# Designing a nanobody against a Sphingosinicella HPt domain protein

The target is an HPt domain-containing protein from Sphingosinicella.

Target sequence: MIDEDFESLHQELSDKLEDIQLLLLAGSHAEVRRQLHSLKGLAKAFGFSDFAAEVHAAEETLANVTTLQPRIDRMFRLLDAA

Starting nanobody, numbered sequentially: QVQLVESGGALVQPGGSLRLSCAASGFISELGSSRWYRQAPGKEREWVAGIRVVGGTAKYEDSVKGRFTISRDDARNTVYLQMNSLKPEDTAVYYCAKRRIFLPGPDNLYWGQGTQVTVSS

Computed backbone of the complex, before any changes:
């Protein structure tokens, strides 16, 4: 029950991060920005502090979209470690 | 409109192997991560494995780690589940599911019809 809720919340974060990755590859930078903001809110609501901090850092670097990929990679690694 | 078709389910002995396939057709450009679920008689459907469309990170439920491998062939729009060292408790209907990307709302998965895997002497 609790493990199933955790897996559902983890999957939701993973799905949203995958959407962001696909938006970045498609060049949809304004939507990347919007979805990063949404992802941060979701991560904070579920208490994934290290992940939420990385999402926040990604928002801070949005003026330089070409450096965003390493942060997305770190976000995936943080989800995989959880 | 997307169609997912599972195949490869069979009756096998304990310790045996099977490879399940999930072929996608239709608006496949709108599909994200792929997942395998299974449902044993009288039990709720449970997540088994998943793989992202980008990065290719595979994830597994604990009881299948080291025995099952999820992979994909993007050219054929097909996802596989290689199942080794099968046990009677792996007996279930196996379902392929694929996420609909960019779709708001609570139900963002397409599902296949399922394929029966039976592990029995």
């Amino acid at each position: 029950m609790i493990d199933e809720d955790f897996e559902s919340l983890h999957q939701e974060l993973s799905d949203k991060l995958e959407d962001i990755q696909l938006l970045l590859l498609a060049g949809s930078h304004a939507e990347v920005r919007r979805q990063l903001h949404s992802l941060k809110g979701l991560a904070k609501a579920f208490g994934f502090s290290d992940f939420a901090a990385e999402v926040h850092a990604a928002e801070e670097t949005l003026a330089n979209v070409t450096t965003l990929q390493p942060r997305i990679d770190r976000m995936f690694r943080l989800l995989d470690a959880a | 409109q997307v169609q997912l078709v599972e195949s490869g389910g069979a009756l096998v002995q304990p310790g045996g192997s099977l490879r399940l396939s999930c072929a996608a057709s239709g608006f496949i450009s709108e599909l994200g991560s792929s997942r395998w679920y299974r449902q044993a008689p009288g039990k709720e459907r449970e997540w088994v494995a998943g793989i992202r469309v980008v990065g290719g990170t595979a994830k597994y439920e604990d009881s299948v780690k080291g025995r099952f491998t999820i992979s994909r062939d993007d050219a054929r729009n097909t996802v596989y589940l290689q199942m080794n060292s099968l046990k009677p408790e792996d007996t279930a209907v196996y379902y392929c599911a694929k996420r609909r990307i960019f779709l708001p709302g609570p139900d963002n998965l397409y599902w296949g019809q399922g394929t029966q895997v039976t592990v029995s002497s």

All structures and binding effects described here are computed predictions rather than laboratory measurements.

## The CDR2 loop

The first trial makes R52D in the nanobody, and predicted affinity declines relative to the starting design. R52 hydrogen-bonds to the target's S14, rests against its F76 and forms a salt bridge with its D80. With aspartate, no reliable binding pose emerges, plausibly because a negative charge now faces an acidic surface. The starting design remains the running best.

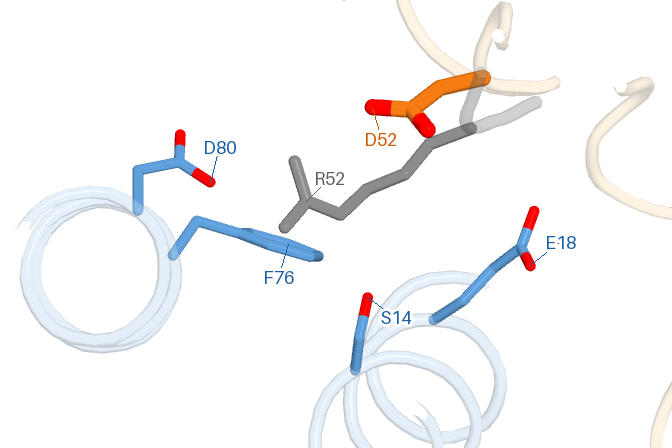
R52D near target S14, E18, F76 and D80, with the old side chain in gray, the new one in orange and target residues in blue. In every panel, a dashed line is a polar contact in that particular model; the text follows the consensus of the predictions, so the two can differ.

The variant combining V53I and T57S is predicted to bind more strongly than the running best. Position 53 keeps its backbone hydrogen bond to target E18, while the smaller S57 only grazes target D80, which threonine leaned on. The nanobody's F102 also gains a backbone hydrogen bond to target D19. Neither substitution can be credited alone, and both carry forward.

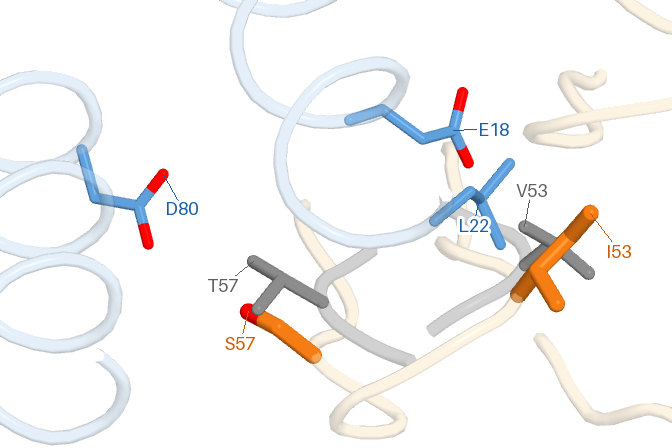
V53I and T57S with target E18, L22 and D80.

With I53K, modelled recognition of the target is far poorer than in the running best. Isoleucine bonds to target E18 through its backbone, and the lysine variant cannot be placed with confidence. Despite the nearby acid, this spot may prefer a branched hydrophobic side chain beside target L22.

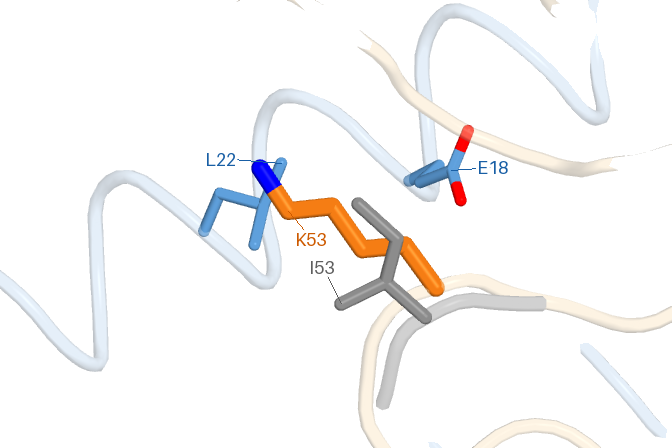
I53K laid onto the earlier design's pose, with target E18 and L22.

## Arginines facing the target's acidic helix

Engineered into the running best, R99Y greatly loosens predicted binding. R99, in CDR3, forms salt bridges with the target's D15, E18 and D19, and hydrogen-bonds to the backbone of D15. Tyrosine offers this cluster no positive charge, which probably explains why the variant has no convincing pose.

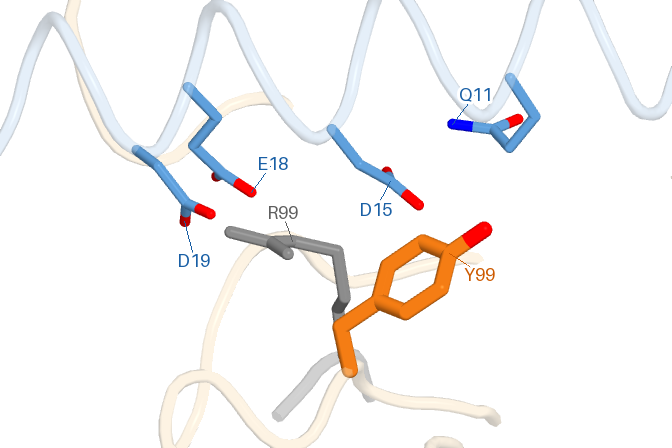
R99Y laid onto the earlier design's pose, with target Q11, D15, E18 and D19.

The computed affinity of the R35N variant comes out far behind the running best. R35, in CDR1, lies against target Q11 and pairs with target D15. Asparagine is neutral and likely too short to replace it, and the complex no longer settles into a dependable arrangement.

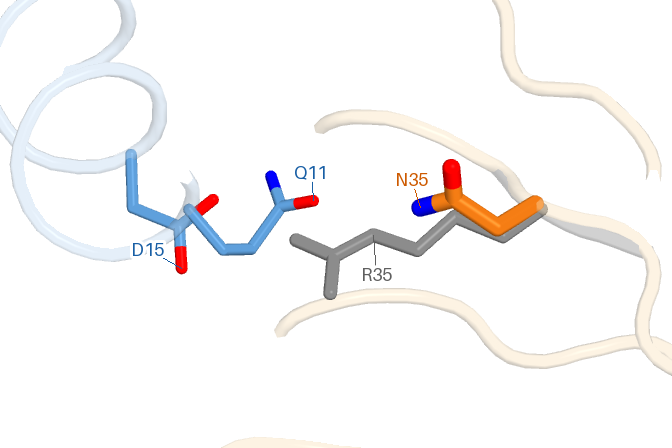
R35N laid onto the earlier design's pose, with target Q11 and D15.

In silico, the R52H variant's affinity is about on par with the running best. In that design, R52 hydrogen-bonds to target S14 and touches F76, but shows no salt bridge to D80. Histidine gives up the hydrogen bond and sits against the target's E18 and F76, suggesting that packing can compensate here. With no clear gain, R52 stays.

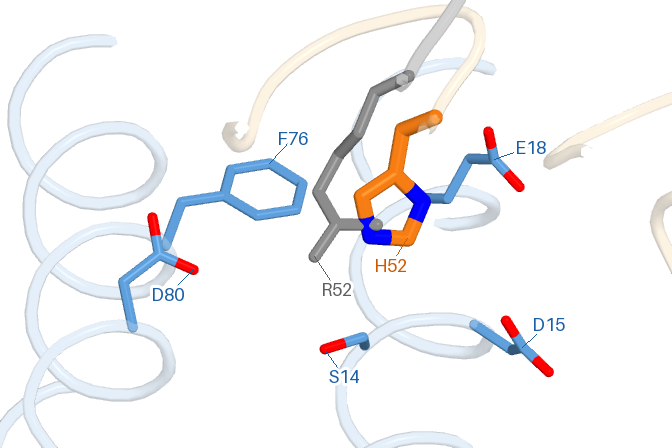
R52H with target S14, D15, E18, F76 and D80.

## Along CDR3 and CDR1

The L103I variant is expected to bind more strongly than the running best. Leucine at this CDR3 position has no lasting contact with the target, whereas isoleucine just brushes its D19. Elsewhere, the nanobody's R52 comes to rest against target E18. The direct contact is so light that the benefit may come from a shift in loop shape. L103I is kept.

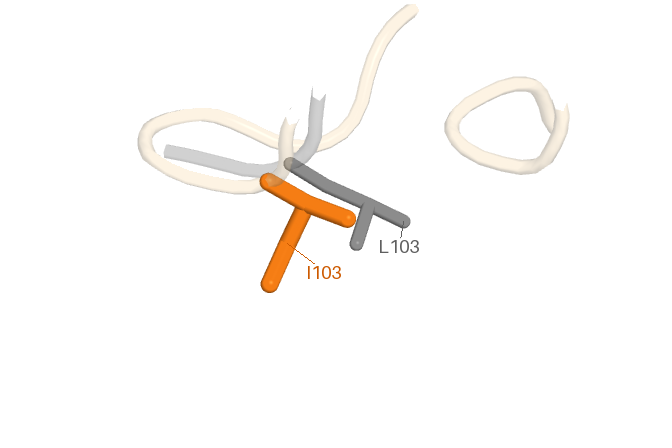
L103I, with no target residue close enough to be drawn.

In the R99K variant, predicted recognition of the target is poorer than in the running best. Lysine still touches target D15 and pairs with D19, but loses the salt bridges to D15 and E18. The nanobody's S33 and V54 gain contacts, while its K59 leaves target D80. Charge alone seems insufficient: arginine's broad guanidinium group can span neighboring carboxylates more readily than lysine's amine.

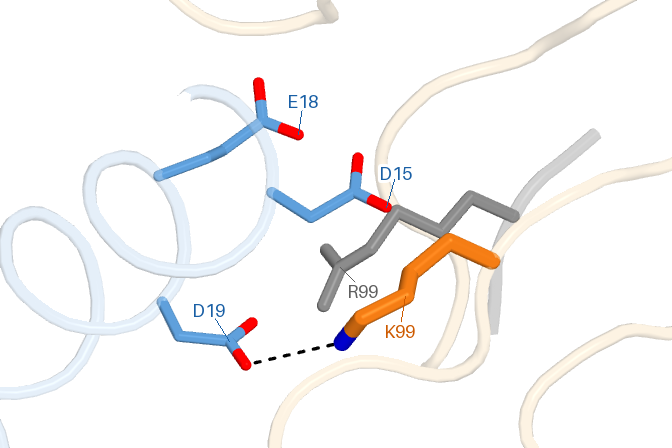
R99K with target D15, E18 and D19.

Introducing I28T roughly preserves modelled binding. Neither side chain at this CDR1 position makes steady contact with the target, which fits the neutral result. The running best retains I28.

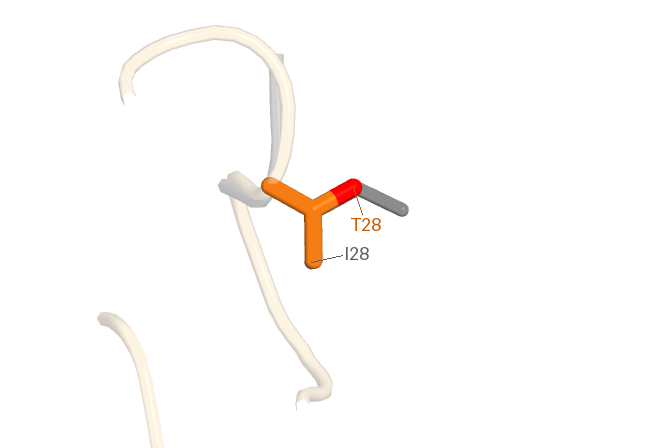
I28T, with no target residue near enough to show.

## The flanks of the interface

The predicted affinity of K59T comes out behind the running best. K59, in CDR2, hydrogen-bonds to target H10 and lies against both H10 and D80, while threonine reaches only D80. The nanobody's R52 and V54 also lose their packing against target E18, and its S57 loses a hydrogen bond to target D80. Lysine's length may help seat the whole loop.

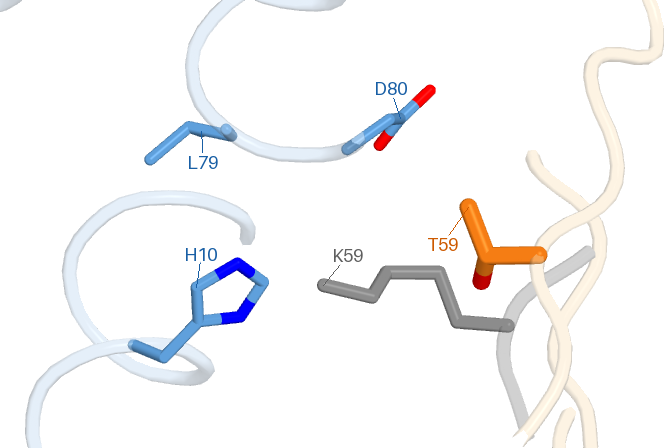
K59T with target H10, L79 and D80.

With I53M and F102Y together, computed affinity falls far below the running best. Methionine keeps the backbone bond to target E18 but loses isoleucine's packing against E18 and L22. Tyrosine, in CDR3, reproduces phenylalanine's contacts with the target's D19, L22 and L23. Other contacts rearrange, including loss of the bond from nanobody K59 to target H10. The lost packing at 53 is a plausible cause, but the trial cannot separate the substitutions.

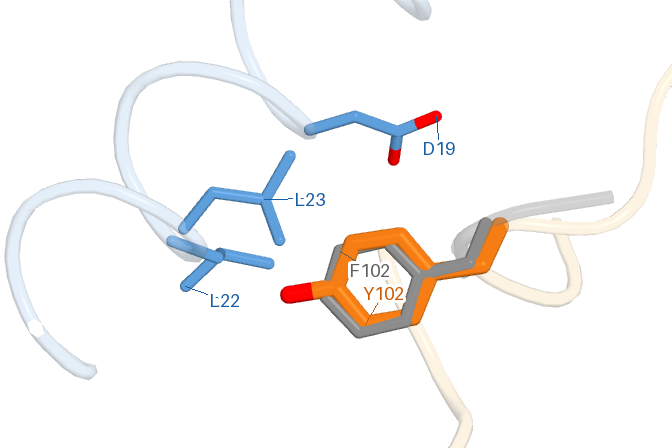
F102Y with target D19, L22 and L23.

The F102W variant is predicted to bind less strongly than the running best. Like phenylalanine, tryptophan makes a backbone hydrogen bond to target D19 and nestles against D19, L22 and L23. The contacts do not explain the decline, though the larger ring may fit less comfortably.

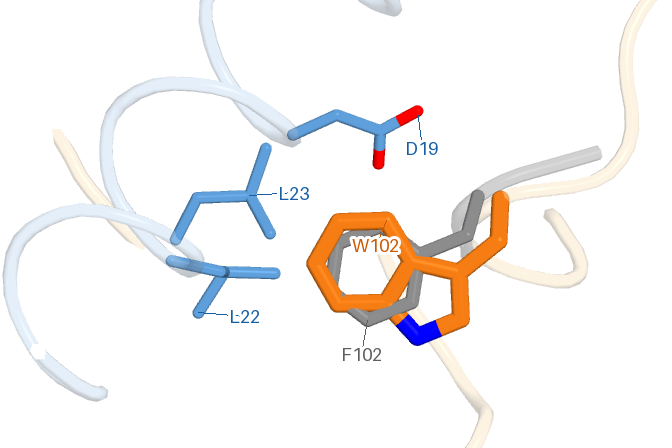
F102W with target D19, L22 and L23.

When I53H is paired with K59Y, modelled recognition is poorer than in the running best. Histidine holds the backbone bond to target E18 but gives up packing against E18 and L22. Tyrosine trades lysine's contacts with target H10 and D80 for a hydrogen bond to Q11. Either substitution could be responsible, and neither is kept.

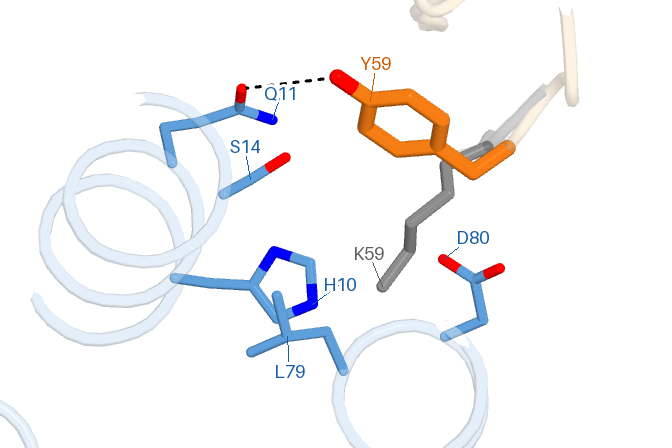
K59Y with target H10, Q11, S14, L79 and D80.

## Around target E18 and D80

Placed in the running best, R99N sharply loosens predicted binding. Arginine's salt bridges to the target's D15, E18 and D19 have no counterpart in a short, neutral amide, and no trustworthy pose is found. Together with the tyrosine and lysine results, this suggests that the site needs both arginine's charge and its shape.

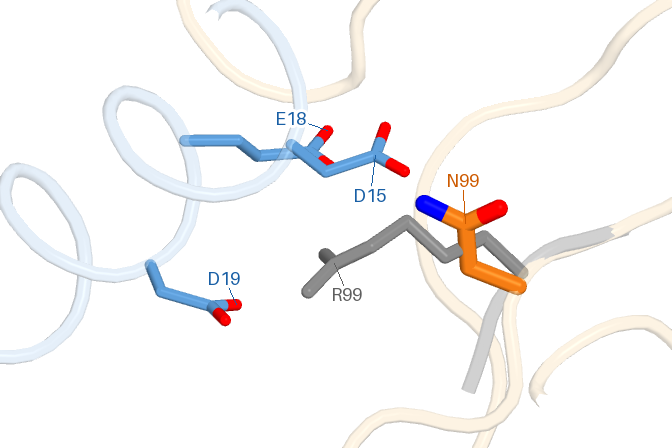
R99N laid onto the earlier design's pose, with target D15, E18 and D19.

Set against the running best, the expected affinity of R52E comes out far behind. Arginine's hydrogen bond to target S14, packing against F76 and salt bridge with D80 all disappear, and glutamate sits close to the like-charged target E18. The nanobody's R35 and K59 also lose hydrogen bonds. Repulsion would explain why both acidic replacements fare badly while histidine is tolerated.

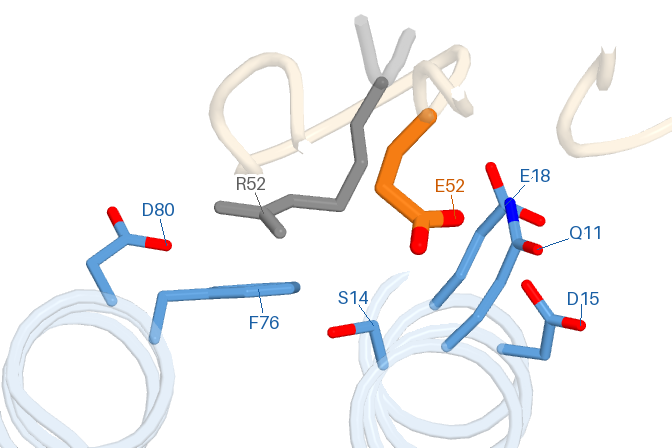
R52E with target Q11, S14, D15, E18, F76 and D80.

In silico, the A58P variant's affinity improves over the running best. Neither alanine nor proline at this CDR2 position makes lasting contact with the target. However, the neighboring S57 gains a backbone hydrogen bond to target D80, and nanobody N108 gains a hydrogen bond to target D15. Meanwhile, the nanobody's V54 leaves target E18 and its K59 stops hydrogen-bonding to target H10. Proline restricts the backbone and may hold this stretch in a favorable shape. A58P is kept.

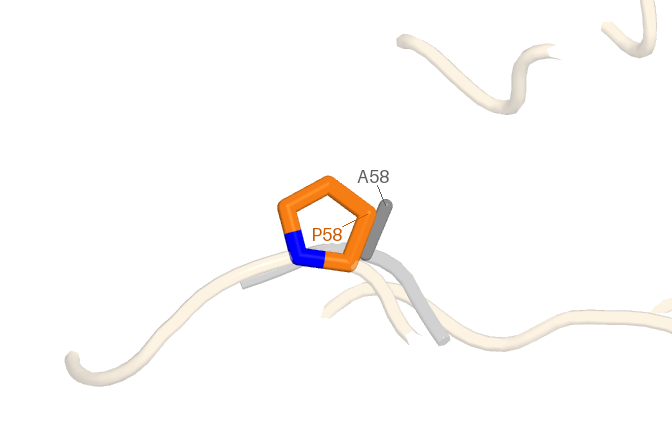
A58P, with no target residue close enough to be drawn.

## The whole interface

The best design overall carries V53I, T57S, A58P and L103I. It is predicted to bind far better than the starting nanobody, with moderate confidence in the modelled interface.

Final sequence: QVQLVESGGALVQPGGSLRLSCAASGFISELGSSRWYRQAPGKEREWVAGIRIVGGSPKYEDSVKGRFTISRDDARNTVYLQMNSLKPEDTAVYYCAKRRIFIPGPDNLYWGQGTQVTVSS

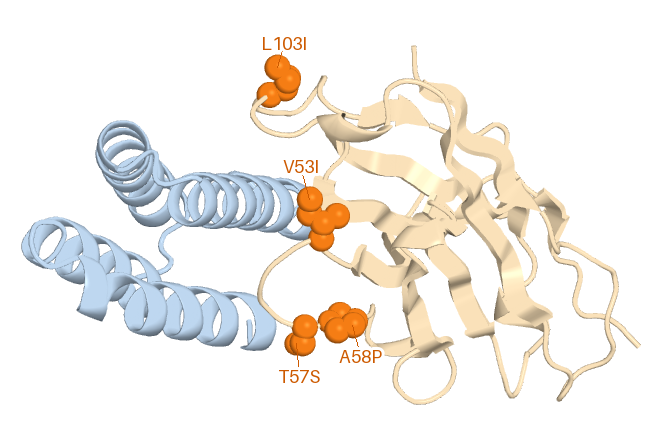
The final complex, with the target in pale blue, the nanobody in pale orange and side chains that differ from the start as orange spheres.

The predictions favor a binder that meets the target's acidic helix with arginines: R35 against target D15, and R99 across D15, E18 and D19. At binder position 52, facing target S14, E18, F76 and D80, they favor arginine or, about equally in the design where it is tried, histidine.

Beside this charged center, the target's L22 and L23 suit hydrophobic partners, supplied by the binder's I53, V54, I101 and F102. On the other flank, the long K59 reaches target H10 and D80, although its hydrogen bond to H10 appears dispensable. Proline at binder position 58 and isoleucine at 103 are favored despite little or no direct contact.

The predictions argue against acids at binder position 52, lysine at 53, asparagine at 35, threonine at 59 and tryptophan at 102. They also disfavor every replacement tried for R99, even one that keeps its charge.